This site on an OB domain-containing protein poses two chemical problems at once. A greasy helix offers surface to bury, while the neighbouring loops and strands carry both acidic and basic side chains. A binder has to cover the first and negotiate the second.

Target sequence: MDTITRFSLLSIVLGLTGLYFISNLEPELVKISEIDKTYLNKIVSTSGKVRNLYISNSSTLFLVLEENGKKIDVVMFRASNINLGKGDYVLVKGEVCLYKNKLEIIAREIKKL

The starting design is a 63-residue minibinder with two helices: QSLAERIFEIRESLMKKATENLGGIIVRKKKGSSSEEAYLLEFLLYVFNFFVNNALKFIIELQ

Co-folded model of the target and the binder:
């Protein structure tokens, strides 16, 4: 195996290893009040108190998360086995989306705190 | 499936995961006192992706 091929293989290994570590960085916790249009289409983690929740006929969970007087709508598709109630404190990880001129989070994970 | 195709798929998967998870981190760091860290993270993502892509093209062209 020649020198050029050895450098190319090394570059691939180092590049993939670097991408792996970068891709596994966890989202930082963002306060509900800090979530604005600059986060649109980005994954965030946020926390707060469940004010209202509702599960639709299609197993879609709708909830309103509140912290320090600020509220945000959270939607989770195909929600099953969710043990959440009004007043619970939760951590939500999901994508910030714009719906009817209002920011909401499409949740990927919801953990009770 | 060739080795090159497997490496390309792994890179695409890692780039997708990085884009999804890092986006909020970068935005928050740019808004805070850590804006230099956000630009560094974007640069490193580009550099690692660039190295993999160029090394892979070179290996494919040799075969």

Nothing here is measured, as all structures and outcomes are computed predictions. Each mutant is built on the running best and compared with it. Residues are the binder's unless marked as the target's.

## Mutant 1

What does V52A, a trim in the second helix, do?

Result: It is predicted to be harmless, and the start remains the running best. Val52 touches target Gly15 and Leu16, whereas alanine reaches only Gly15. Small gains further along the helix may compensate.

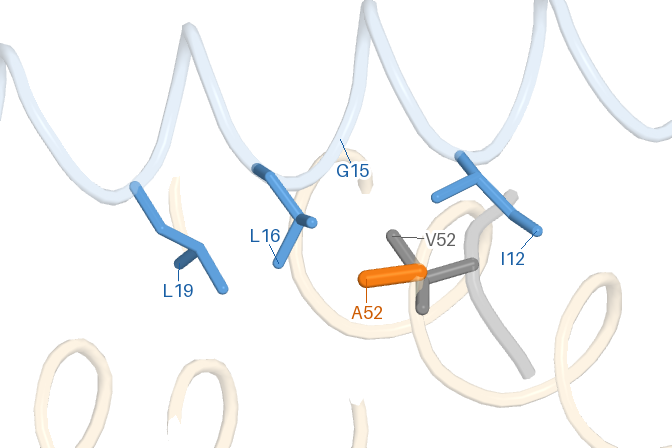
V52A beside target Gly15 and Leu16, with the old side chain gray, the new one orange and the target's residues blue. Throughout, dashed lines are the polar contacts of just the one model drawn; the description keeps to bonds found in a majority of the models.

## Mutant 2

Does L62M, near the binder's end, matter?

Result: Computed binding hardly moves, and the edit is dropped. Both side chains only graze target Thr5, so little seems to be at stake.

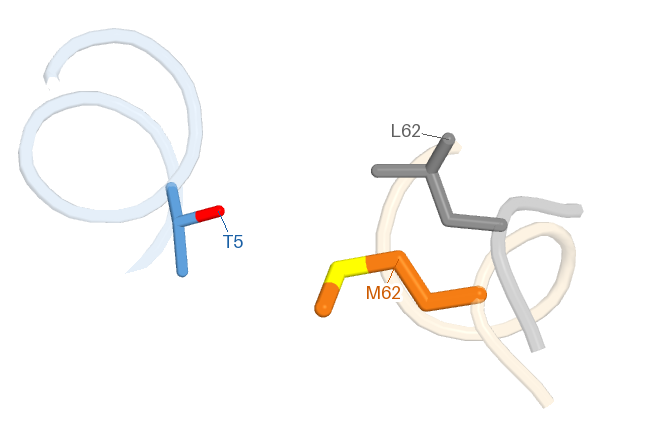
L62M beside target Thr5.

## Mutant 3

What about one extra carbon, with V52I?

Result: The prediction is about level, so valine stays. Isoleucine adds target Leu19 to Gly15 and Leu16, but extra contact need not bring extra benefit.

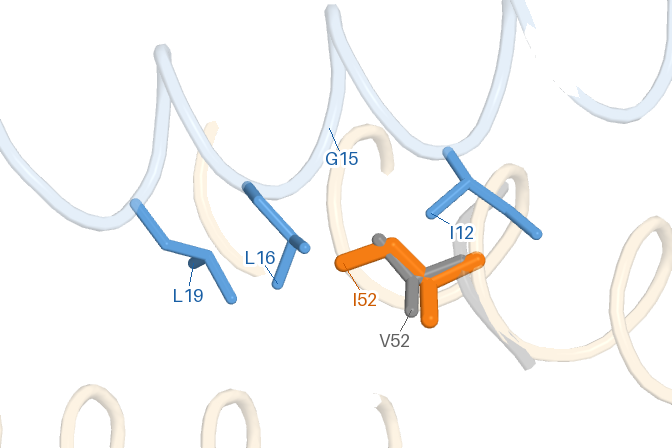
V52I with target Gly15, Leu16 and Leu19.

## Mutant 4

How does I25T/K31S, two small polar replacements, fare?

Result: The modelled interaction gets weaker, and the pair is discarded. Ile25 had rested on target Leu25 and Pro27, while Lys31 paired with target Asp36 and hydrogen-bonded to Thr38. The mutant has no reliable placement, and either loss could be responsible.

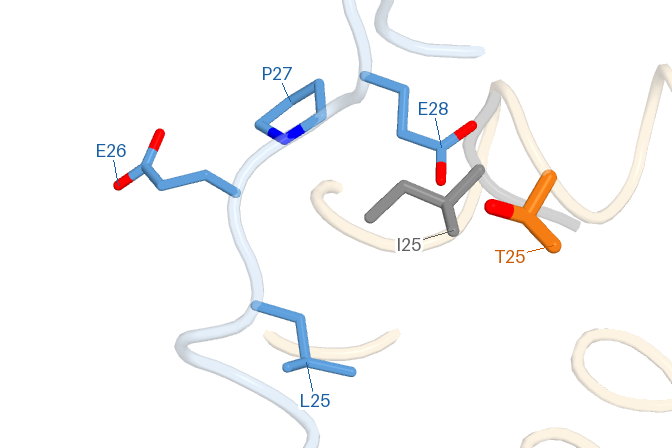
I25T, overlaid on the earlier design's pose, near target Leu25 and Pro27.

## Mutant 5

What follows from E20K/K31R, a charge reversal and a change of base?

Result: Computed binding goes up, making this the running best. Glu20 had paired with target Arg108. Lys20 pairs with target Glu95 instead, despite the nearby arginine, and its backbone bonds to target Ile43. Arg31 keeps the links to target Asp36 and Thr38 and adds a hydrogen bond to the Glu34 backbone. Either edit could contribute.

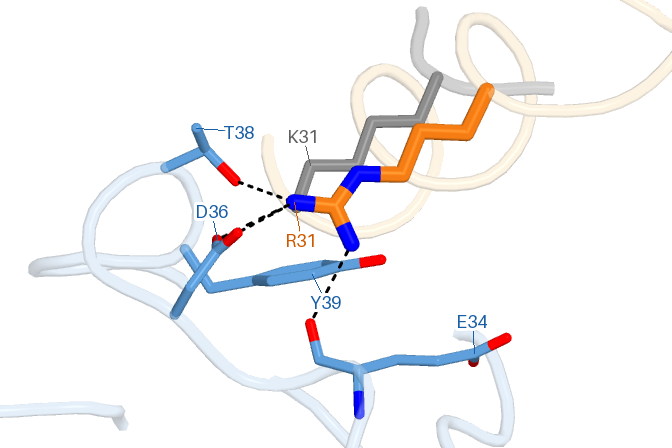
K31R with target Glu34, Asp36 and Thr38.

## Mutant 6

Does N53S, in the second helix, change anything?

Result: It is predicted to be helpful and is carried forward. Neither residue touches the target consistently. Ile10 newly meets target Leu16, but the contacts offer no direct explanation.

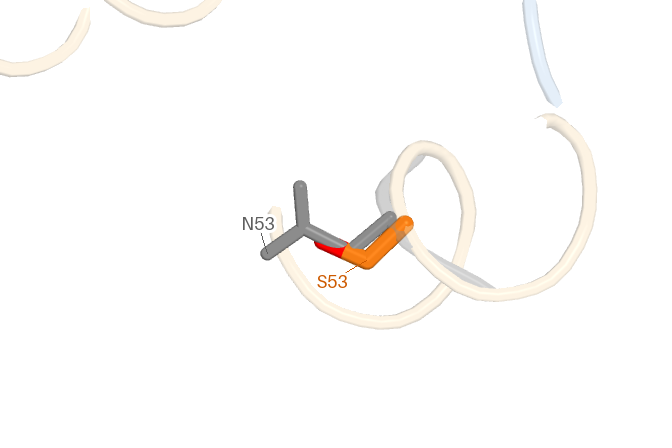
N53S, with no target residue close enough to draw.

## Mutant 7

What happens with R11H/F51L, one edit in each helix?

Result: The mutant comes out ahead in the prediction and becomes the running best. His11 merely brushes target Leu16, where arginine had packed. Leu51 settles against target Gly15, which phenylalanine only skimmed. Leucine may fit this flat patch better, though neither edit is tested alone.

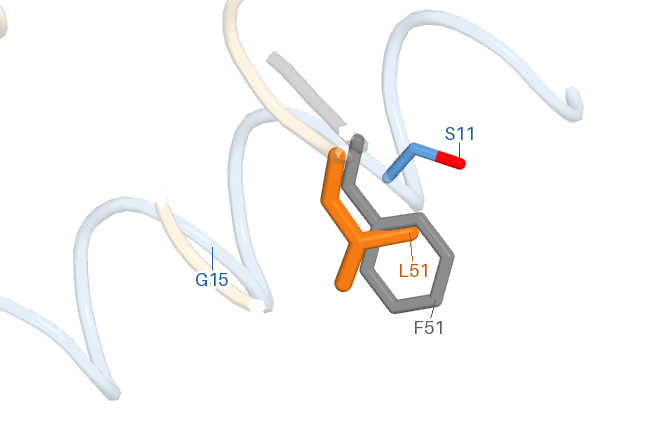
F51L beside target Ser11 and Gly15.

## Mutant 8

What if K20E restores the original acid?

Result: Computed binding goes down sharply, so lysine stays. Glu20 keeps the backbone bond to target Ile43 and regains Arg108, but gives up the salt bridge and packing with target Glu95. That suggests Glu95 is the more valuable partner.

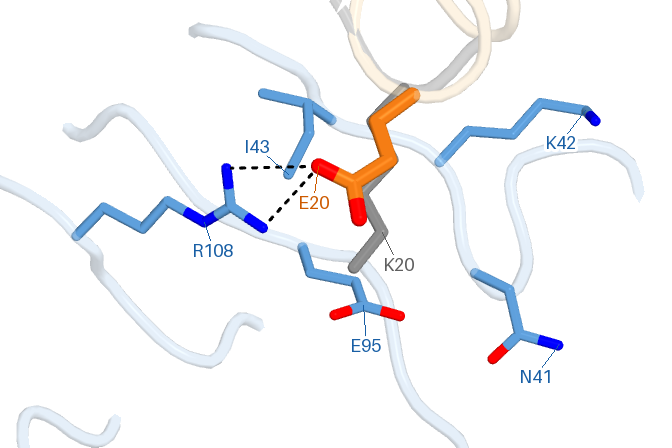
K20E among target Ile43, Glu95 and Arg108.

## Mutant 9

How does H11L/F48D, adding a leucine and an acid, compare?

Result: It falls far behind in the prediction and is dropped. Leu11 packs against target Leu16. Phe48 had spanned target Gly15, Gly18, Leu19 and Ile22, but aspartate reaches only Gly15 and Leu19. A charge on this greasy face is the likelier cause, though the edits are not separated.

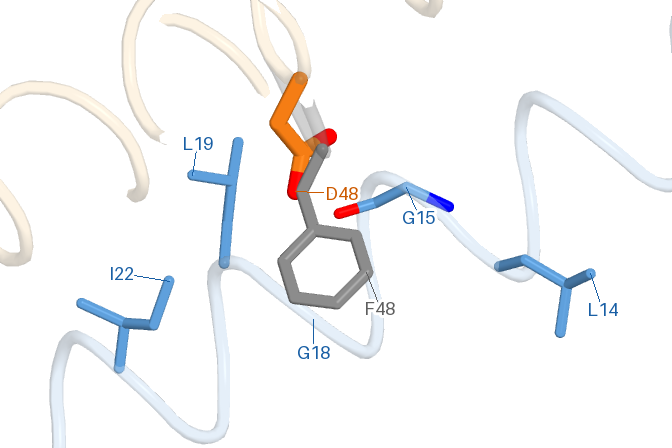
F48D with target Gly15, Gly18, Leu19 and Ile22.

## Mutant 10

What comes of L14A/G24S, shrinking one residue and enlarging another?

Result: The modelled interaction gets much weaker, and neither edit is kept. Leu14 had covered target Leu16, Leu19 and Tyr20, and alanine retains only Leu19 of these. Where glycine made scant contact, Ser24 touches target Tyr39 and bonds to the Ile43 backbone. Lost burial, crowding at position 24, or both may outweigh that gain.

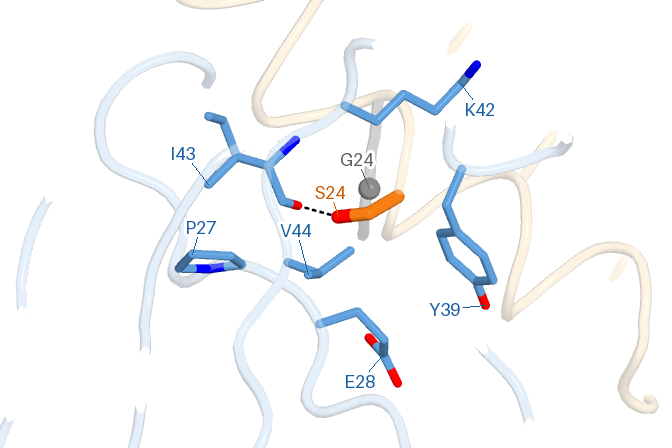
G24S near target Tyr39, Lys42 and Ile43.

## Mutant 11

What does a ring do in L22Y?

Result: It is predicted to be very harmful, so leucine stays. Both residues lie against target Ile22, and Ile10 loses target Leu16. Tyrosine may be too bulky or polar here, but the contacts hardly explain so large a drop.

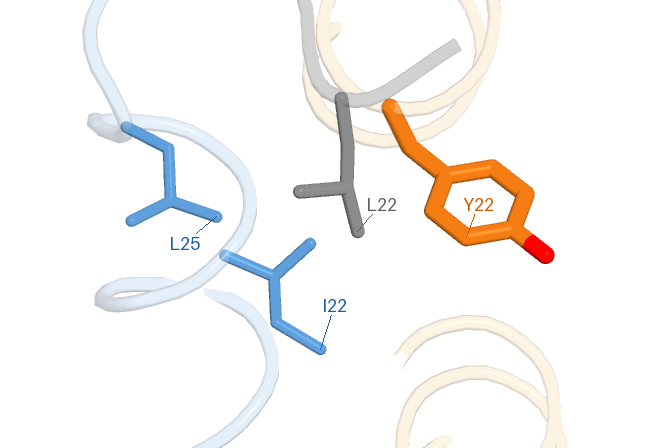
L22Y beside target Ile22 and Leu25.

## Mutant 12

Does redistributing bulk with I25V/V27Y make a difference?

Result: Computed binding goes down steeply, leaving the running best unchanged. Ile25 had packed along target Leu25, Glu26 and Pro27, a loop that valine only skims. Tyr27 keeps target Tyr39 and hydrogen-bonds to Thr38, but loses Lys42. A looser hold on the loop is one possible cause.

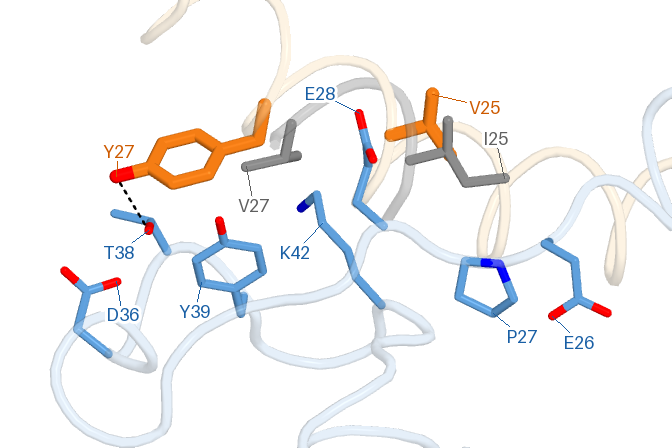
I25V/V27Y with target Pro27, Thr38, Tyr39 and Lys42.

## Mutant 13

Where does G23Y/R28K, a new ring and a shorter base, land?

Result: The modelled interaction gets stronger, and this is the new running best. Tyr23 packs against target Lys42, which glycine scarcely reached. Lys28 loses arginine's bond to the target Leu29 backbone, but keeps Val30 and the Glu34 salt bridge and adds contact with Glu28. The added burial may help, though credit cannot be divided.

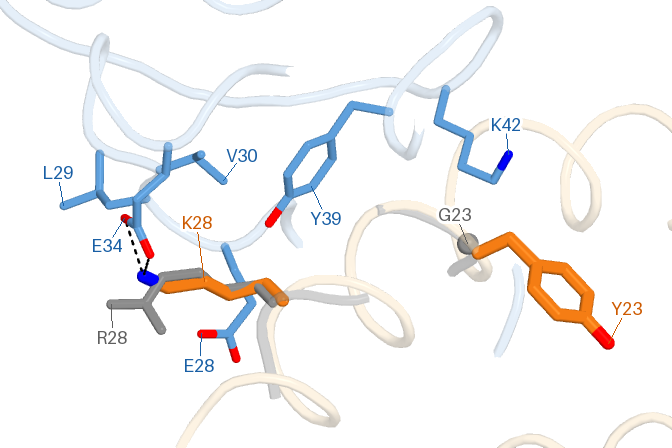
G23Y/R28K with target Glu28, Val30, Glu34 and Lys42.

## Mutant 14

What is the effect of G24R/F58L?

Result: The pair is predicted to be severely harmful and is dropped. No dependable pose emerges. Gly24 had sat near target Tyr39, Lys42 and Ile43, and Phe58 only grazed target Ser8. Arginine may lack room, although F58L could share the blame.

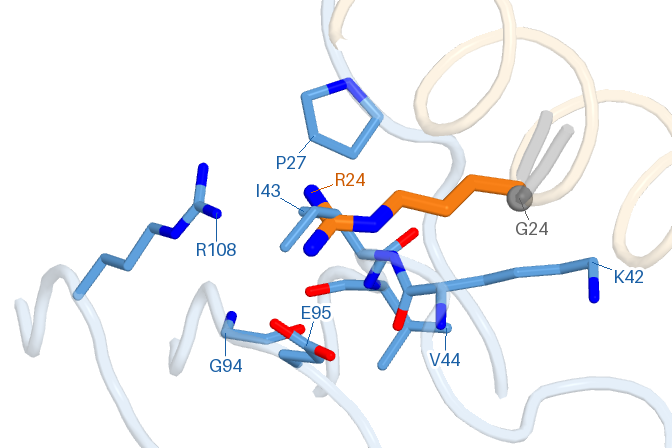
G24R, overlaid on the earlier design's pose, near target Lys42, Ile43 and Glu95.

## Mutant 15

How does the largest side chain fare in V52W?

Result: Computed binding goes down heavily, so valine stays. Its contacts with target Gly15 and Leu16 give way to an uncertain pose. Since alanine and isoleucine were tolerated earlier, tryptophan probably exceeds the space between the helices.

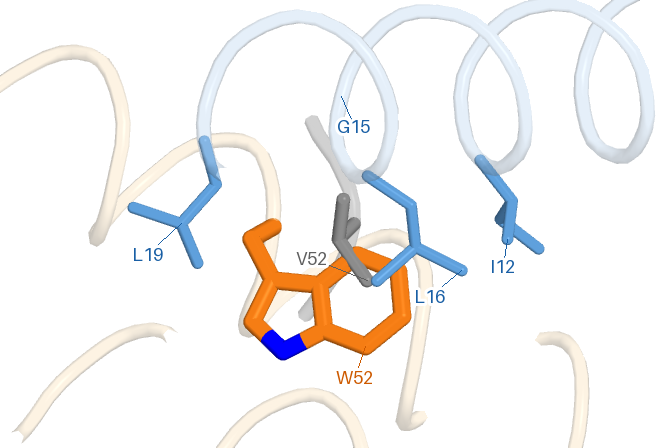
V52W with target Gly15, Leu16 and Leu19.

## Mutant 16

What about L45M, exchanging two nonpolar residues?

Result: It comes out behind in the prediction and is not kept. Both touch target Ile22, but the backbone bond between Leu14 and target Ser23 disappears. Flexible methionine may brace the interface less well, though the contacts say little.

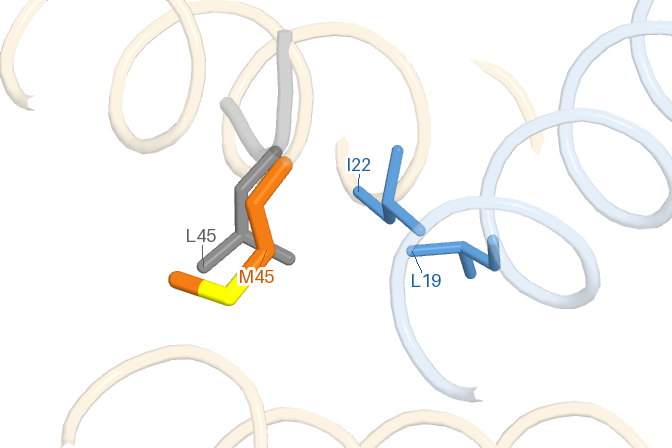
L45M near target Leu19 and Ile22.

## Mutant 17

What happens when K28Q/L62V removes a charge and shortens a leucine?

Result: The modelled interaction gets weaker, and both edits are dropped. Gln28 bonds to the backbone of target Glu28 and Leu29 but loses the Glu34 salt bridge, and Lys29 loses its bridge to target Glu28. Val62 gives up only a faint touch on target Thr5, so the lost charge pairs seem the likelier cause.

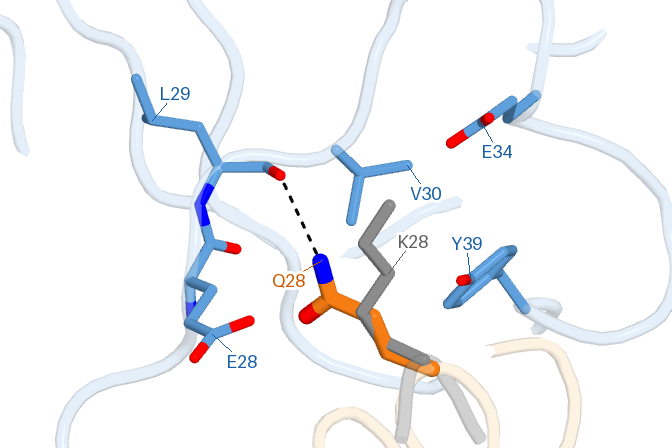
K28Q with target Glu28, Leu29 and Glu34.

## Mutant 18

How do two lysines fare in L14K/L22K?

Result: Computed binding goes down a long way, and the pair is discarded. Leu14 had covered target Leu19 and Tyr20, and Leu22 had covered target Ile22. The mutant finds no trustworthy pose, plausibly because burying charge on that surface is costly.

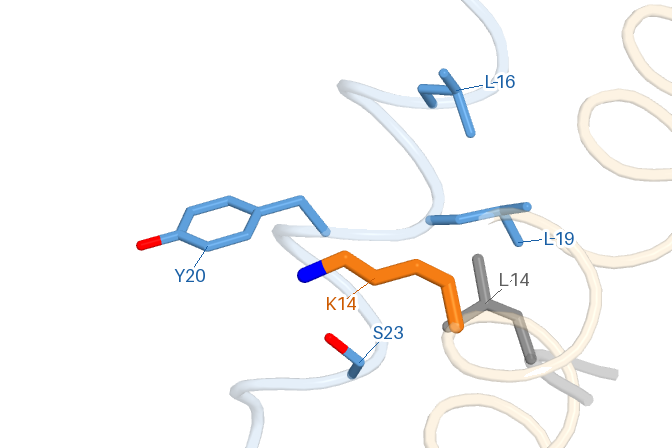
L14K near target Leu16, Leu19, Tyr20 and Ser23.

## What the target asks of a binder

The best design overall is mutant 13, which carries R11H/E20K/G23Y/R28K/K31R/F51L/N53S and is predicted to bind far better than the start.

Final sequence: QSLAERIFEIHESLMKKATKNLYGIIVKKKRGSSSEEAYLLEFLLYVFNFLVSNALKFIIELQ

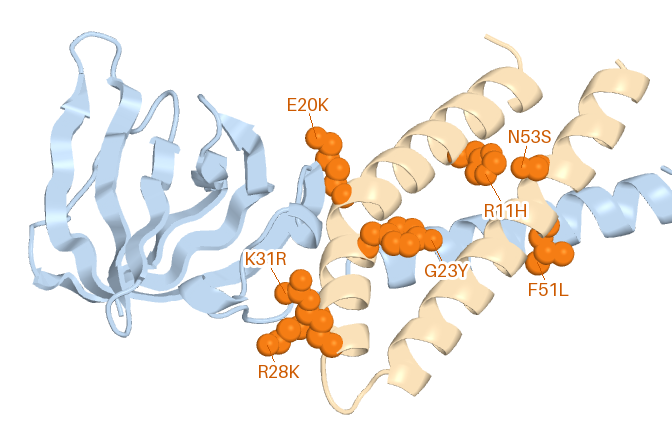
The final complex, with the target pale blue, the binder pale orange and side chains that differ from the start as orange spheres.

Along the target's greasy helix, the predictions favor nonpolar side chains of the right size. Leu14, Leu22, Leu45 and Phe48 cover the stretch from target Gly15 to Ile22, with Leu51 and a small or medium residue at 52 facing Gly15. Beyond the helix, Ile25 lies along the target's loop, and Tyr23 and Val27 rest against target Lys42.

Around the target's acids, the predictions favor positive charge: Lys20 for Glu95, Lys28 for Glu34, Lys29 for Glu28 and Arg31 for Asp36. Only Lys20 is supported by a single edit. Serine is also preferred at 53, for reasons the contacts leave open.

The predictions argue against an acid at 20, tyrosine at 22, methionine at 45 and tryptophan at 52. More tentatively, since the evidence comes from paired edits, they disfavor putting charge on the greasy helix, shrinking Leu14 or Ile25, and adding a side chain at Gly24.